The target is large ribosomal subunit protein uL5.

Target sequence: MTDTTVEAPATPRLKVKYNEQIIPELEKEFKYSNPMQVARVQKVVVSMGVGAAARDSKLIEGAVKDLTLITGQKPKITKAKKSVAQFHLREGQAIGAYVTLRGDRMWEFLDRLLTLALPRIRDFRGINGHQFDGQGNYNFGLTEQSMFHEIDPDSIDHVRGMDITVVTSTKDDKEAYALLKHLGFPFKEN

Starting binder sequence: DPPFSEEDYDFYFRGTIALEANSPGMTLFLAKKIKNPKYLELFYEIFKDDLSEEFRQFWLEEIASR

Co-folded model of the target and the binder:
């Protein structure tokens, strides 16, 4: 820890930045009457799907292993809600896995994502700033799990992409965009 | 009927996650990517009970626009 704060538990540095710098900046930018009005990150959902032709249970096991390594948390298996004959899909069949991150694990994951994973993308020009859902939430994808150094590139048997959804407390995409931009999300200008 | 593609399956999976993550607006964002109107209607039928009336209306408008 490079700051002078003397606290018993180590606080994630991005959480410190949010509380000490970003809250005041957003309060001024949106002219709120108190800091409790400032948008916050509520949770981050990280997910990996298996393809429609996946009859191999090793694909879901691999996704669970990778998500566990990347997030430090055991994933939940997502199952089909209904049988869909067109997909050759039966109700209850595993279709992927996800992890919901909150609190300090969420802040630590965001820090690794923004400072370590995203810069490893070749020819990285930023992420799309227009993938907000109209309700203050943001989604984007990574194409390879090896962007995270927790994944040993020599042990990869299948390249897996992932979706990352950032759920915020605001329903206004403009407030959510400003929050994520101040946190360091590298949005494209265009 | 055109065959189901990996892209259509991916939308189904991502829509299911969006509802579990309590981000139902993301289902509408995803719905705009589905090209086949029959699959758009199918996904609506699967998701509709987990959507608010407001979001059901947005889905129905998207279906009608095709």
């Amino acid at each position: 820890m490079t700051d002078t704060t003397v606290e018993a538990p180590a606080t994630p540095r991005l959480k410190v930045k949010y509380n000490e710098q970003i809250i005041p900046e957003l309060e001024k930018e949106f002219k709120y009457s108190n800091p409790m009005q400032v948008a916050r990150v509520q949770k981050v959902v990280v997910s990996m799907g298996v393809g429609a032709a996946a009859r191999d249970s090793k694909l879901i096991e691999g996704a669970v292993k990778d998500l566990t390594l990347i997030t430090g948390q055991k994933p939940k298996i997502t199952k089909a809600k209904k049988s869909v004959a067109q997909f050759h899909l039966r109700e209850g069949q595993a279709i992927g896995a996800y992890v919901t991150l909150r609190g300090d694990r969420m802040w630590e994951f965001l820090d690794r994502l923004l400072t370590l994973a995203l810069p490893r993308i070749r020819d990285f020009r930023g992420i799309n700033g227009h993938q907000f859902d109209g309700q203050g939430n943001y989604n984007f994808g990574l194409t390879e799990q090896s962007m995270f150094h927790e994944i040993d590139p020599d042990s990869i048997d299948h390249v897996r992409g992932m979706d990352i959804t950032v759920v915020t407390s605001t329903k206004d995409d403009k407030e959510a965009y400003a929050l994520l931009k101040h946190l360091g999300f590298p949005f494209k200008e265009n | 009927d055109p065959p189901f593609s990996e892209e259509d399956y991916d939308f189904y999976f991502r829509g299911t996650i969006a509802l579990e993550a309590n981000s139902p607006g993301m289902t509408l964002f995803l719905a705009k990517k589905i090209k086949n109107p029959k699959y758009l209607e199918l996904f609506y039928e699967i998701f509709k009970d987990d959507l608010s009336e407001e979001f059901r209306q947005f889905w129905l408008e998207e279906i009608a626009s095709r």

All structures and binding effects here are model predictions, and experiments might show otherwise.

What happens when the binder's Gly25, in helix 2, is mutated to Tyr and Phe43, in helix 3, to Ser?

Prediction: The mutant is far less likely to bind, by the model, and is set aside. Gly25 only grazes the target's Asp133 and Gln135, and Phe43 has no steady target contact. The mutant cannot be placed reliably. Tyrosine may crowd the interface, or losing phenylalanine may loosen the binder's fold.

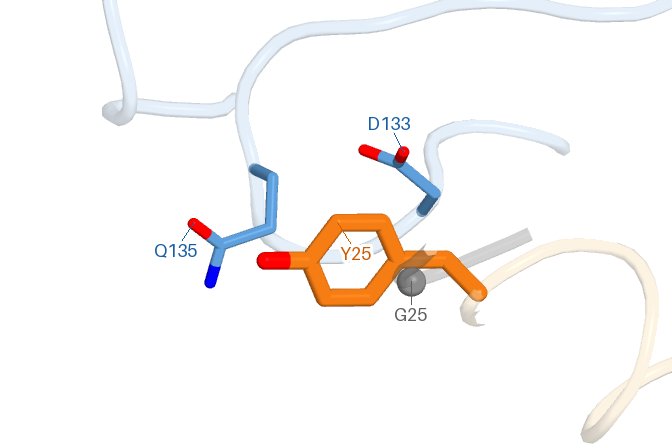
Gly25 to Tyr, overlaid on the parent's pose, with the old residue gray, the new orange, and target Asp133 and Gln135 blue. Only one of the repeated predictions is pictured each time, with dashes for its possible hydrogen bonds; the text counts only contacts that most of the models share.

How does the binder respond to Phe4 to Asp, in its opening loop, with Phe55 to Asn, in helix 4?

Prediction: The modelled interface is about as good as before, and the parent sequence stays. Position 4 loses the target's Gln86 and Phe87, and position 55 now only brushes Gln135. New contacts may compensate: binder Glu20 hydrogen-bonds to target Thr78, and binder Tyr39 meets target Phe87.

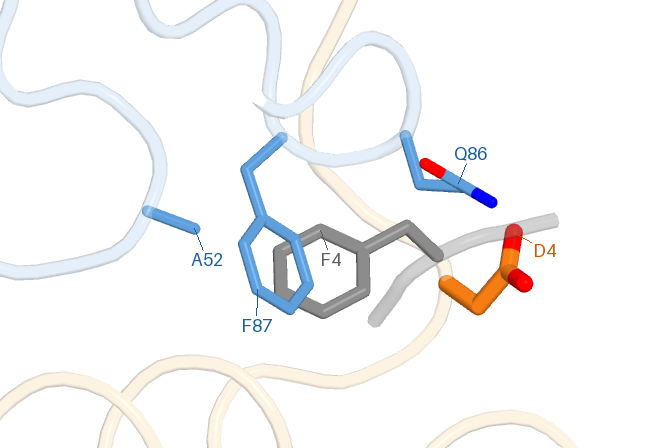
Phe4 to Asp beside target Ala52, Gln86 and Phe87.

What do Tyr9 to Arg and Ala18 to Met do in the binder's helix 1?

Prediction: The modelled interface improves greatly, and both mutations enter the parent sequence. Tyr9 lies against the target's Gly51, Ala52, Phe87, Leu89 and Ile95, of which arginine keeps only Phe87. Ala18 has no steady partner, whereas methionine reaches target Val45 and Thr165. Its longer nonpolar side chain plausibly covers more of the target's sheet, though either mutation could drive the gain.

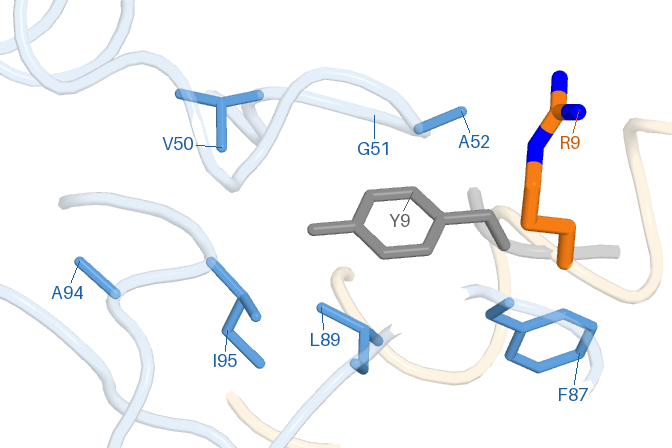
Tyr9 to Arg among target Gly51, Ala52, Phe87, Leu89 and Ile95.

What about Arg14 to Phe and Glu20 to Phe, in the same helix?

Prediction: The pair is predicted to diminish binding sharply and is dropped. In the parent, Arg14 forms a salt bridge with target Asp163, while Glu20 hydrogen-bonds to target Thr78 and rests against Tyr98. Phenylalanine's side chain can make neither polar bond, but without a dependable model of this complex the cause is uncertain.

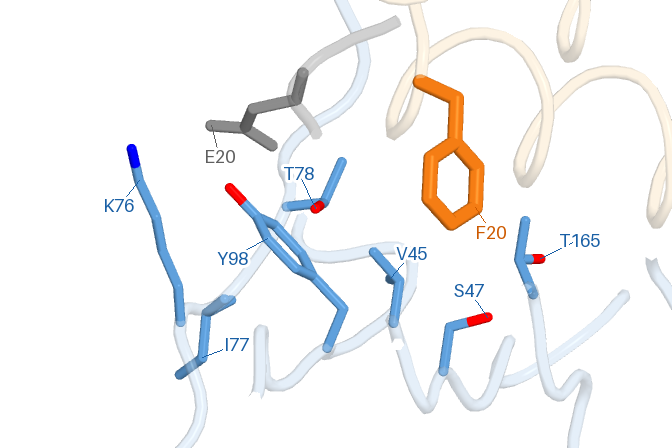
Glu20 to Phe, overlaid on the parent's pose near target Thr78 and Tyr98.

Does Leu30 to Phe, in the binder's helix 2, make a difference?

Prediction: This mutant is more likely to bind, by the model, and becomes the parent sequence. Leucine makes no lasting target contact, but phenylalanine settles against target Asn139. The larger ring probably spans a gap that leucine leaves open.

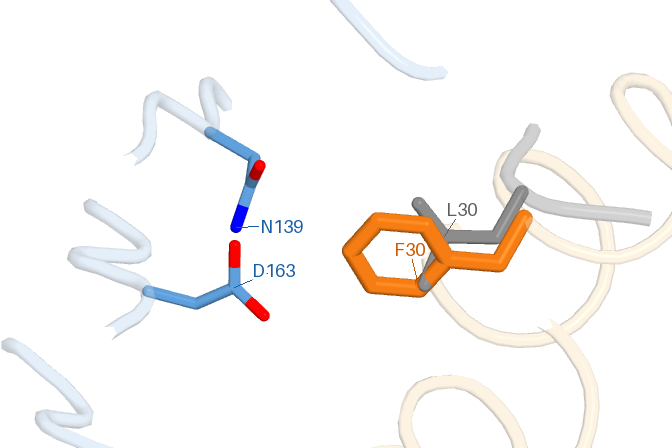
Leu30 to Phe beside target Asn139 and Asp163.

What follows from Met18 to Leu and Glu20 to His, in the binder's helix 1?

Prediction: Modelled binding hardly changes, and neither mutation is kept. Leu18 retains target Val45 but loses Thr165. His20 touches target Thr78 without glutamate's hydrogen bond, while its backbone bonds to target Tyr98. New backbone hydrogen bonds to target Lys43 and Lys81 may offset the losses.

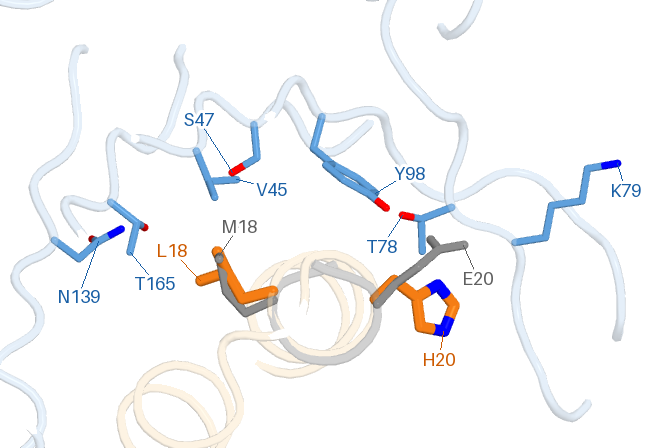
Glu20 to His and Met18 to Leu, with target Val45, Thr78, Tyr98 and Thr165.

How does the binder fare with Glu20 to Phe plus Ile46 to Glu, the latter in helix 3?

Prediction: It is much less likely to bind, by the model, so the parent sequence stands. No trustworthy placement emerges. The mutations remove Glu20's hydrogen bond to target Thr78 and replace an isoleucine lying along target Lys81 and Lys82. Phe20 again accompanies a large loss, suggesting that its ring fits poorly, although it has not been tested alone.

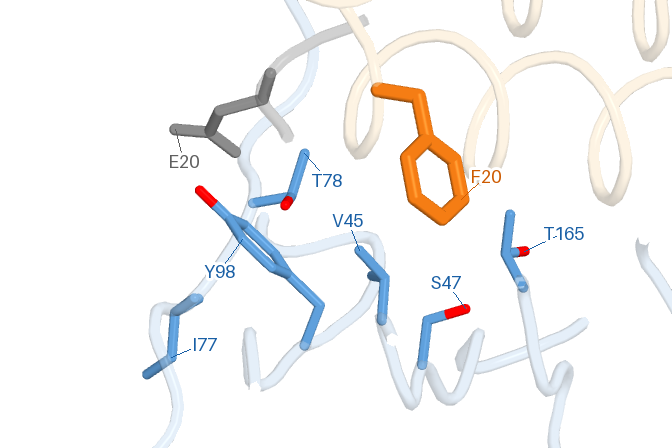
Glu20 to Phe, superimposed on the parent's pose beside target Ser47, Thr78 and Tyr98.

What if the binder takes Phe13 to Ile in helix 1 and Phe47 to Ile in helix 3?

Prediction: Together they are predicted to boost binding, and both are carried forward. Ile13 keeps target Ile95 but gives up Val50 and Leu89, and position 47 leaves target Lys81. Meanwhile, binder Asp8 meets target Phe87, binder Arg9 hydrogen-bonds to that residue's backbone, and binder Phe30 reaches target Asp163. Smaller side chains may let the rest of the binder seat better.

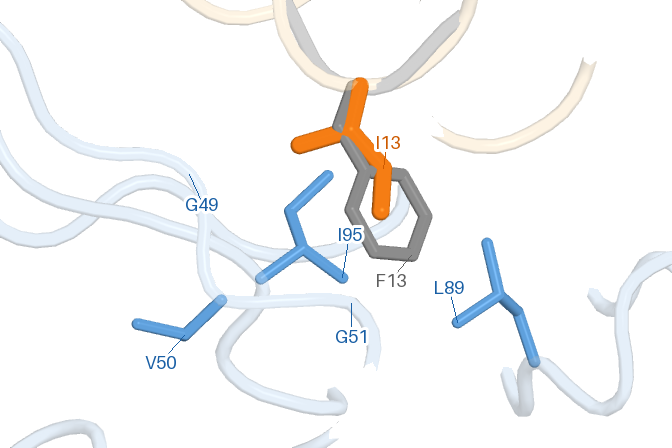
Phe13 to Ile near target Val50, Leu89 and Ile95.

What comes of Phe4 to Leu, in the binder's opening loop, and Phe29 to Tyr, in helix 2?

Prediction: The mutant is about as likely to bind, by the model, and is not adopted. Leu4 holds target Phe87 but loses His88. Tyr29 stays against target Gln131, Phe132 and Asp133 but loses Asn139. The remaining packing apparently suffices.

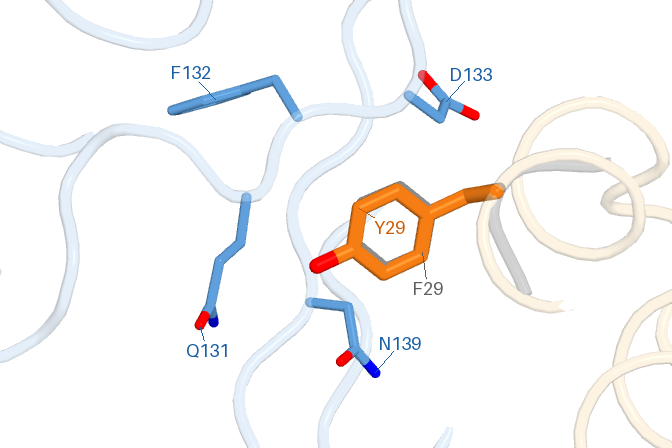
Phe29 to Tyr alongside target Gln131, Phe132, Asp133 and Asn139.

And if the binder's mutations are Phe4 to His and Phe30 to Tyr?

Prediction: Expected binding stays level, leaving the parent sequence in place. His4 lets go of target Phe87 and His88, and binder Arg9 loses its hydrogen bond to Phe87. Tyr30 hydrogen-bonds to target Asn139 and Asp163, which phenylalanine merely touches, so gains and losses may cancel.

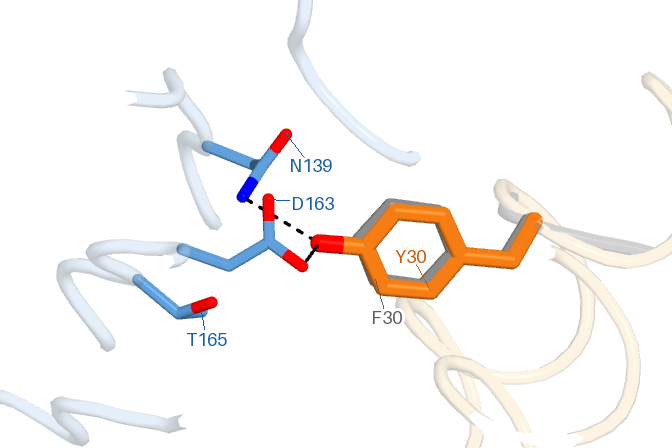
Phe30 to Tyr with target Asn139, Asp163 and Thr165.

What is the effect of Arg9 to Tyr with Ile17 to Tyr, both in the binder's helix 1?

Prediction: The modelled interface deteriorates severely, and the mutant is discarded. Tyr9 contacts target Gly51, Ala52, Phe87 and Leu89 but lacks arginine's hydrogen bonds to the Gly51 and Phe87 backbones. Ile17 sits against target Thr78, Gly96 and Tyr98; tyrosine keeps Thr78, trades the others for Ser47 and Met48, and hydrogen-bonds to Asp163. The lost backbone bonds, extra bulk at position 17, or both could be responsible.

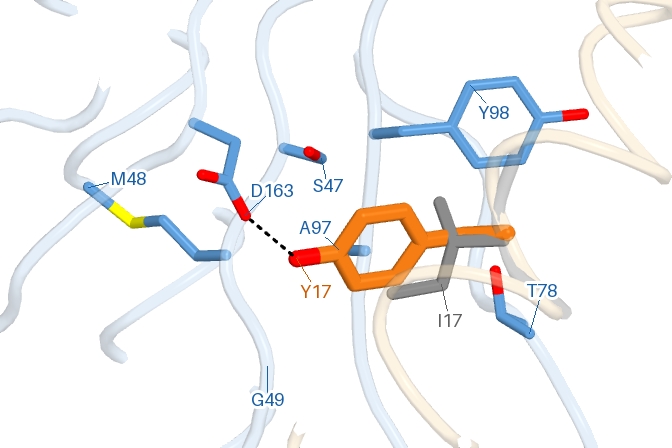
Ile17 to Tyr among target Ser47, Met48, Thr78, Tyr98 and Asp163.

How do the binder mutations Glu20 to Asp, in helix 1, and Tyr39 to Phe, in helix 3, play out?

Prediction: They leave predicted binding much the same and are not retained. Aspartate, though shorter, preserves the hydrogen bond to target Thr78 and the contact with Tyr98. Phe39 loses target Gln86 but still meets Phe87. Similar chemistry seems to do similar work.

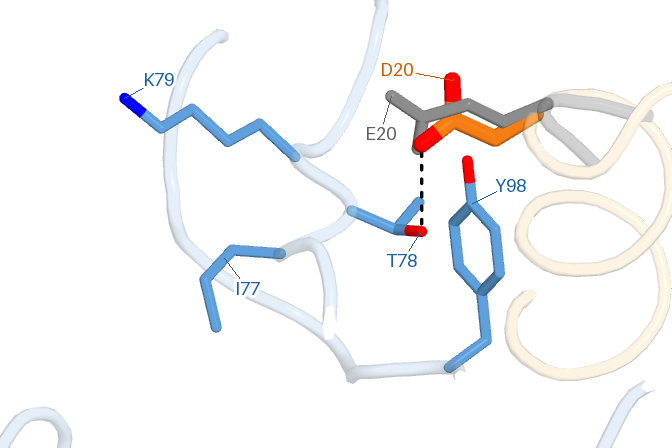
Glu20 to Asp next to target Thr78 and Tyr98.

What happens with Asp1 to Thr, at the binder's N-terminus, and Lys33 to Gly, in helix 2?

Prediction: The model finds binding about equally likely, and the parent sequence remains. Neither position engages the target steadily before or after mutation, which probably explains the tolerance.

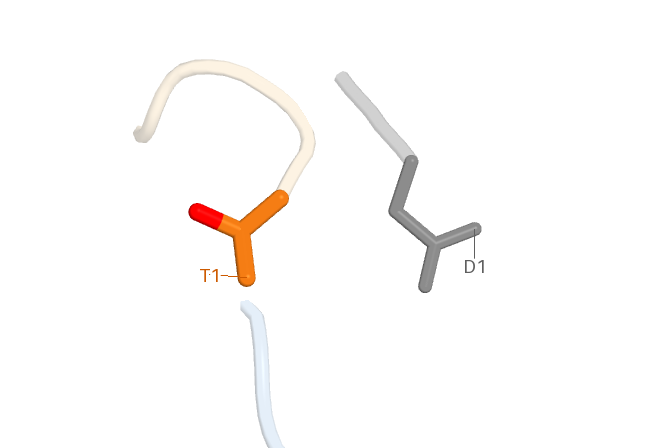
Asp1 to Thr, with the parent overlaid on the mutant's pose and no target residue close enough to draw.

Does the binder behave differently with Arg9 to Lys and Asn22 to Gly, the latter in the loop after helix 1?

Prediction: The modelled interface holds steady, and neither mutation is taken up. Lysine reproduces arginine's hydrogen bonds to the backbones of target Gly51 and Phe87 and also touches Leu89, suggesting that either long, positive side chain serves. Position 22 only skims target Lys43 in both forms.

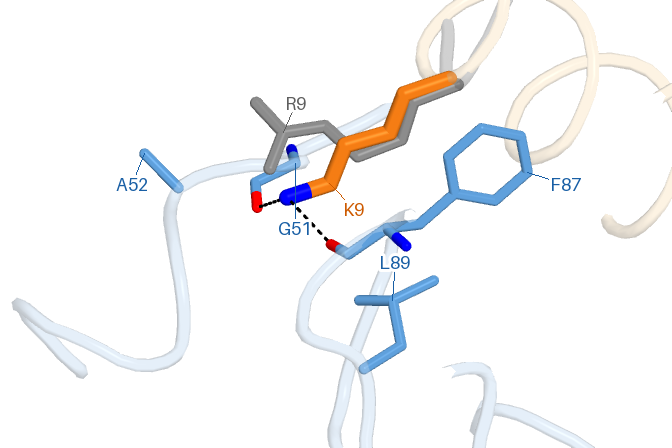
Arg9 to Lys near target Gly51, Phe87 and Leu89.

What does the binder's Glu20 to Gly do on its own?

Prediction: It has little effect on computed binding, and the parent sequence is kept. The side-chain contacts with target Thr78 and Tyr98 vanish, and a backbone hydrogen bond to Tyr98 appears. Glutamate therefore seems dispensable, so any harm from Phe20 more likely comes from the added ring than from the missing acid.

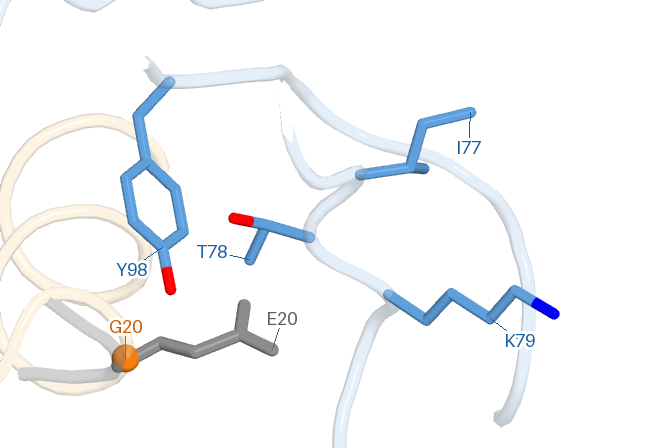
Glu20 to Gly beside target Thr78 and Tyr98.

The best design overall carries Tyr9 to Arg, Phe13 to Ile, Ala18 to Met, Leu30 to Phe and Phe47 to Ile. By the model, it is far more likely to bind than the starting binder.

Final binder sequence: DPPFSEEDRDFYIRGTIMLEANSPGMTLFFAKKIKNPKYLELFYEIIKDDLSEEFRQFWLEEIASR

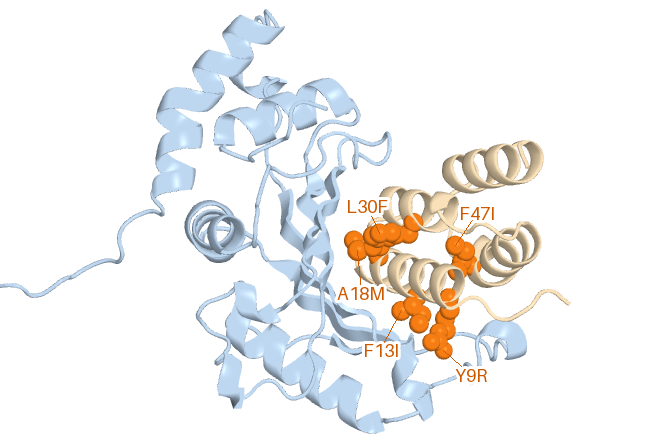
The whole final complex, with the target pale blue, the binder pale orange and side chains that differ from the start as orange spheres.

For this target, the predictions favor a binder whose helix 1 lays nonpolar side chains across the target's strands: Ile13 against Ile95, Ile17 against Thr78 and Tyr98, and Met or Leu at 18 against Val45. Polar contacts flank them, with Arg or Lys at 9 bonding to the backbones of target Gly51 and Phe87, and binder Arg14 pairing with target Asp163. On the binder's helix 2, Met26 and Phe or Tyr at 29 cover the target loop around Asp133. Position 30 favors an aromatic ring against target Asn139, the only gain traced to a single mutation.

Binder position 4 tolerates varied side chains, and position 20 accepts Glu, Asp, His or Gly. The predictions argue against Phe at 20 and, more tentatively, aromatic rings at 9, 14, 17 or 25, Ser at 43 and Glu at 46. Each of these warnings rests on paired mutations, so the partner may bear some or all of the blame.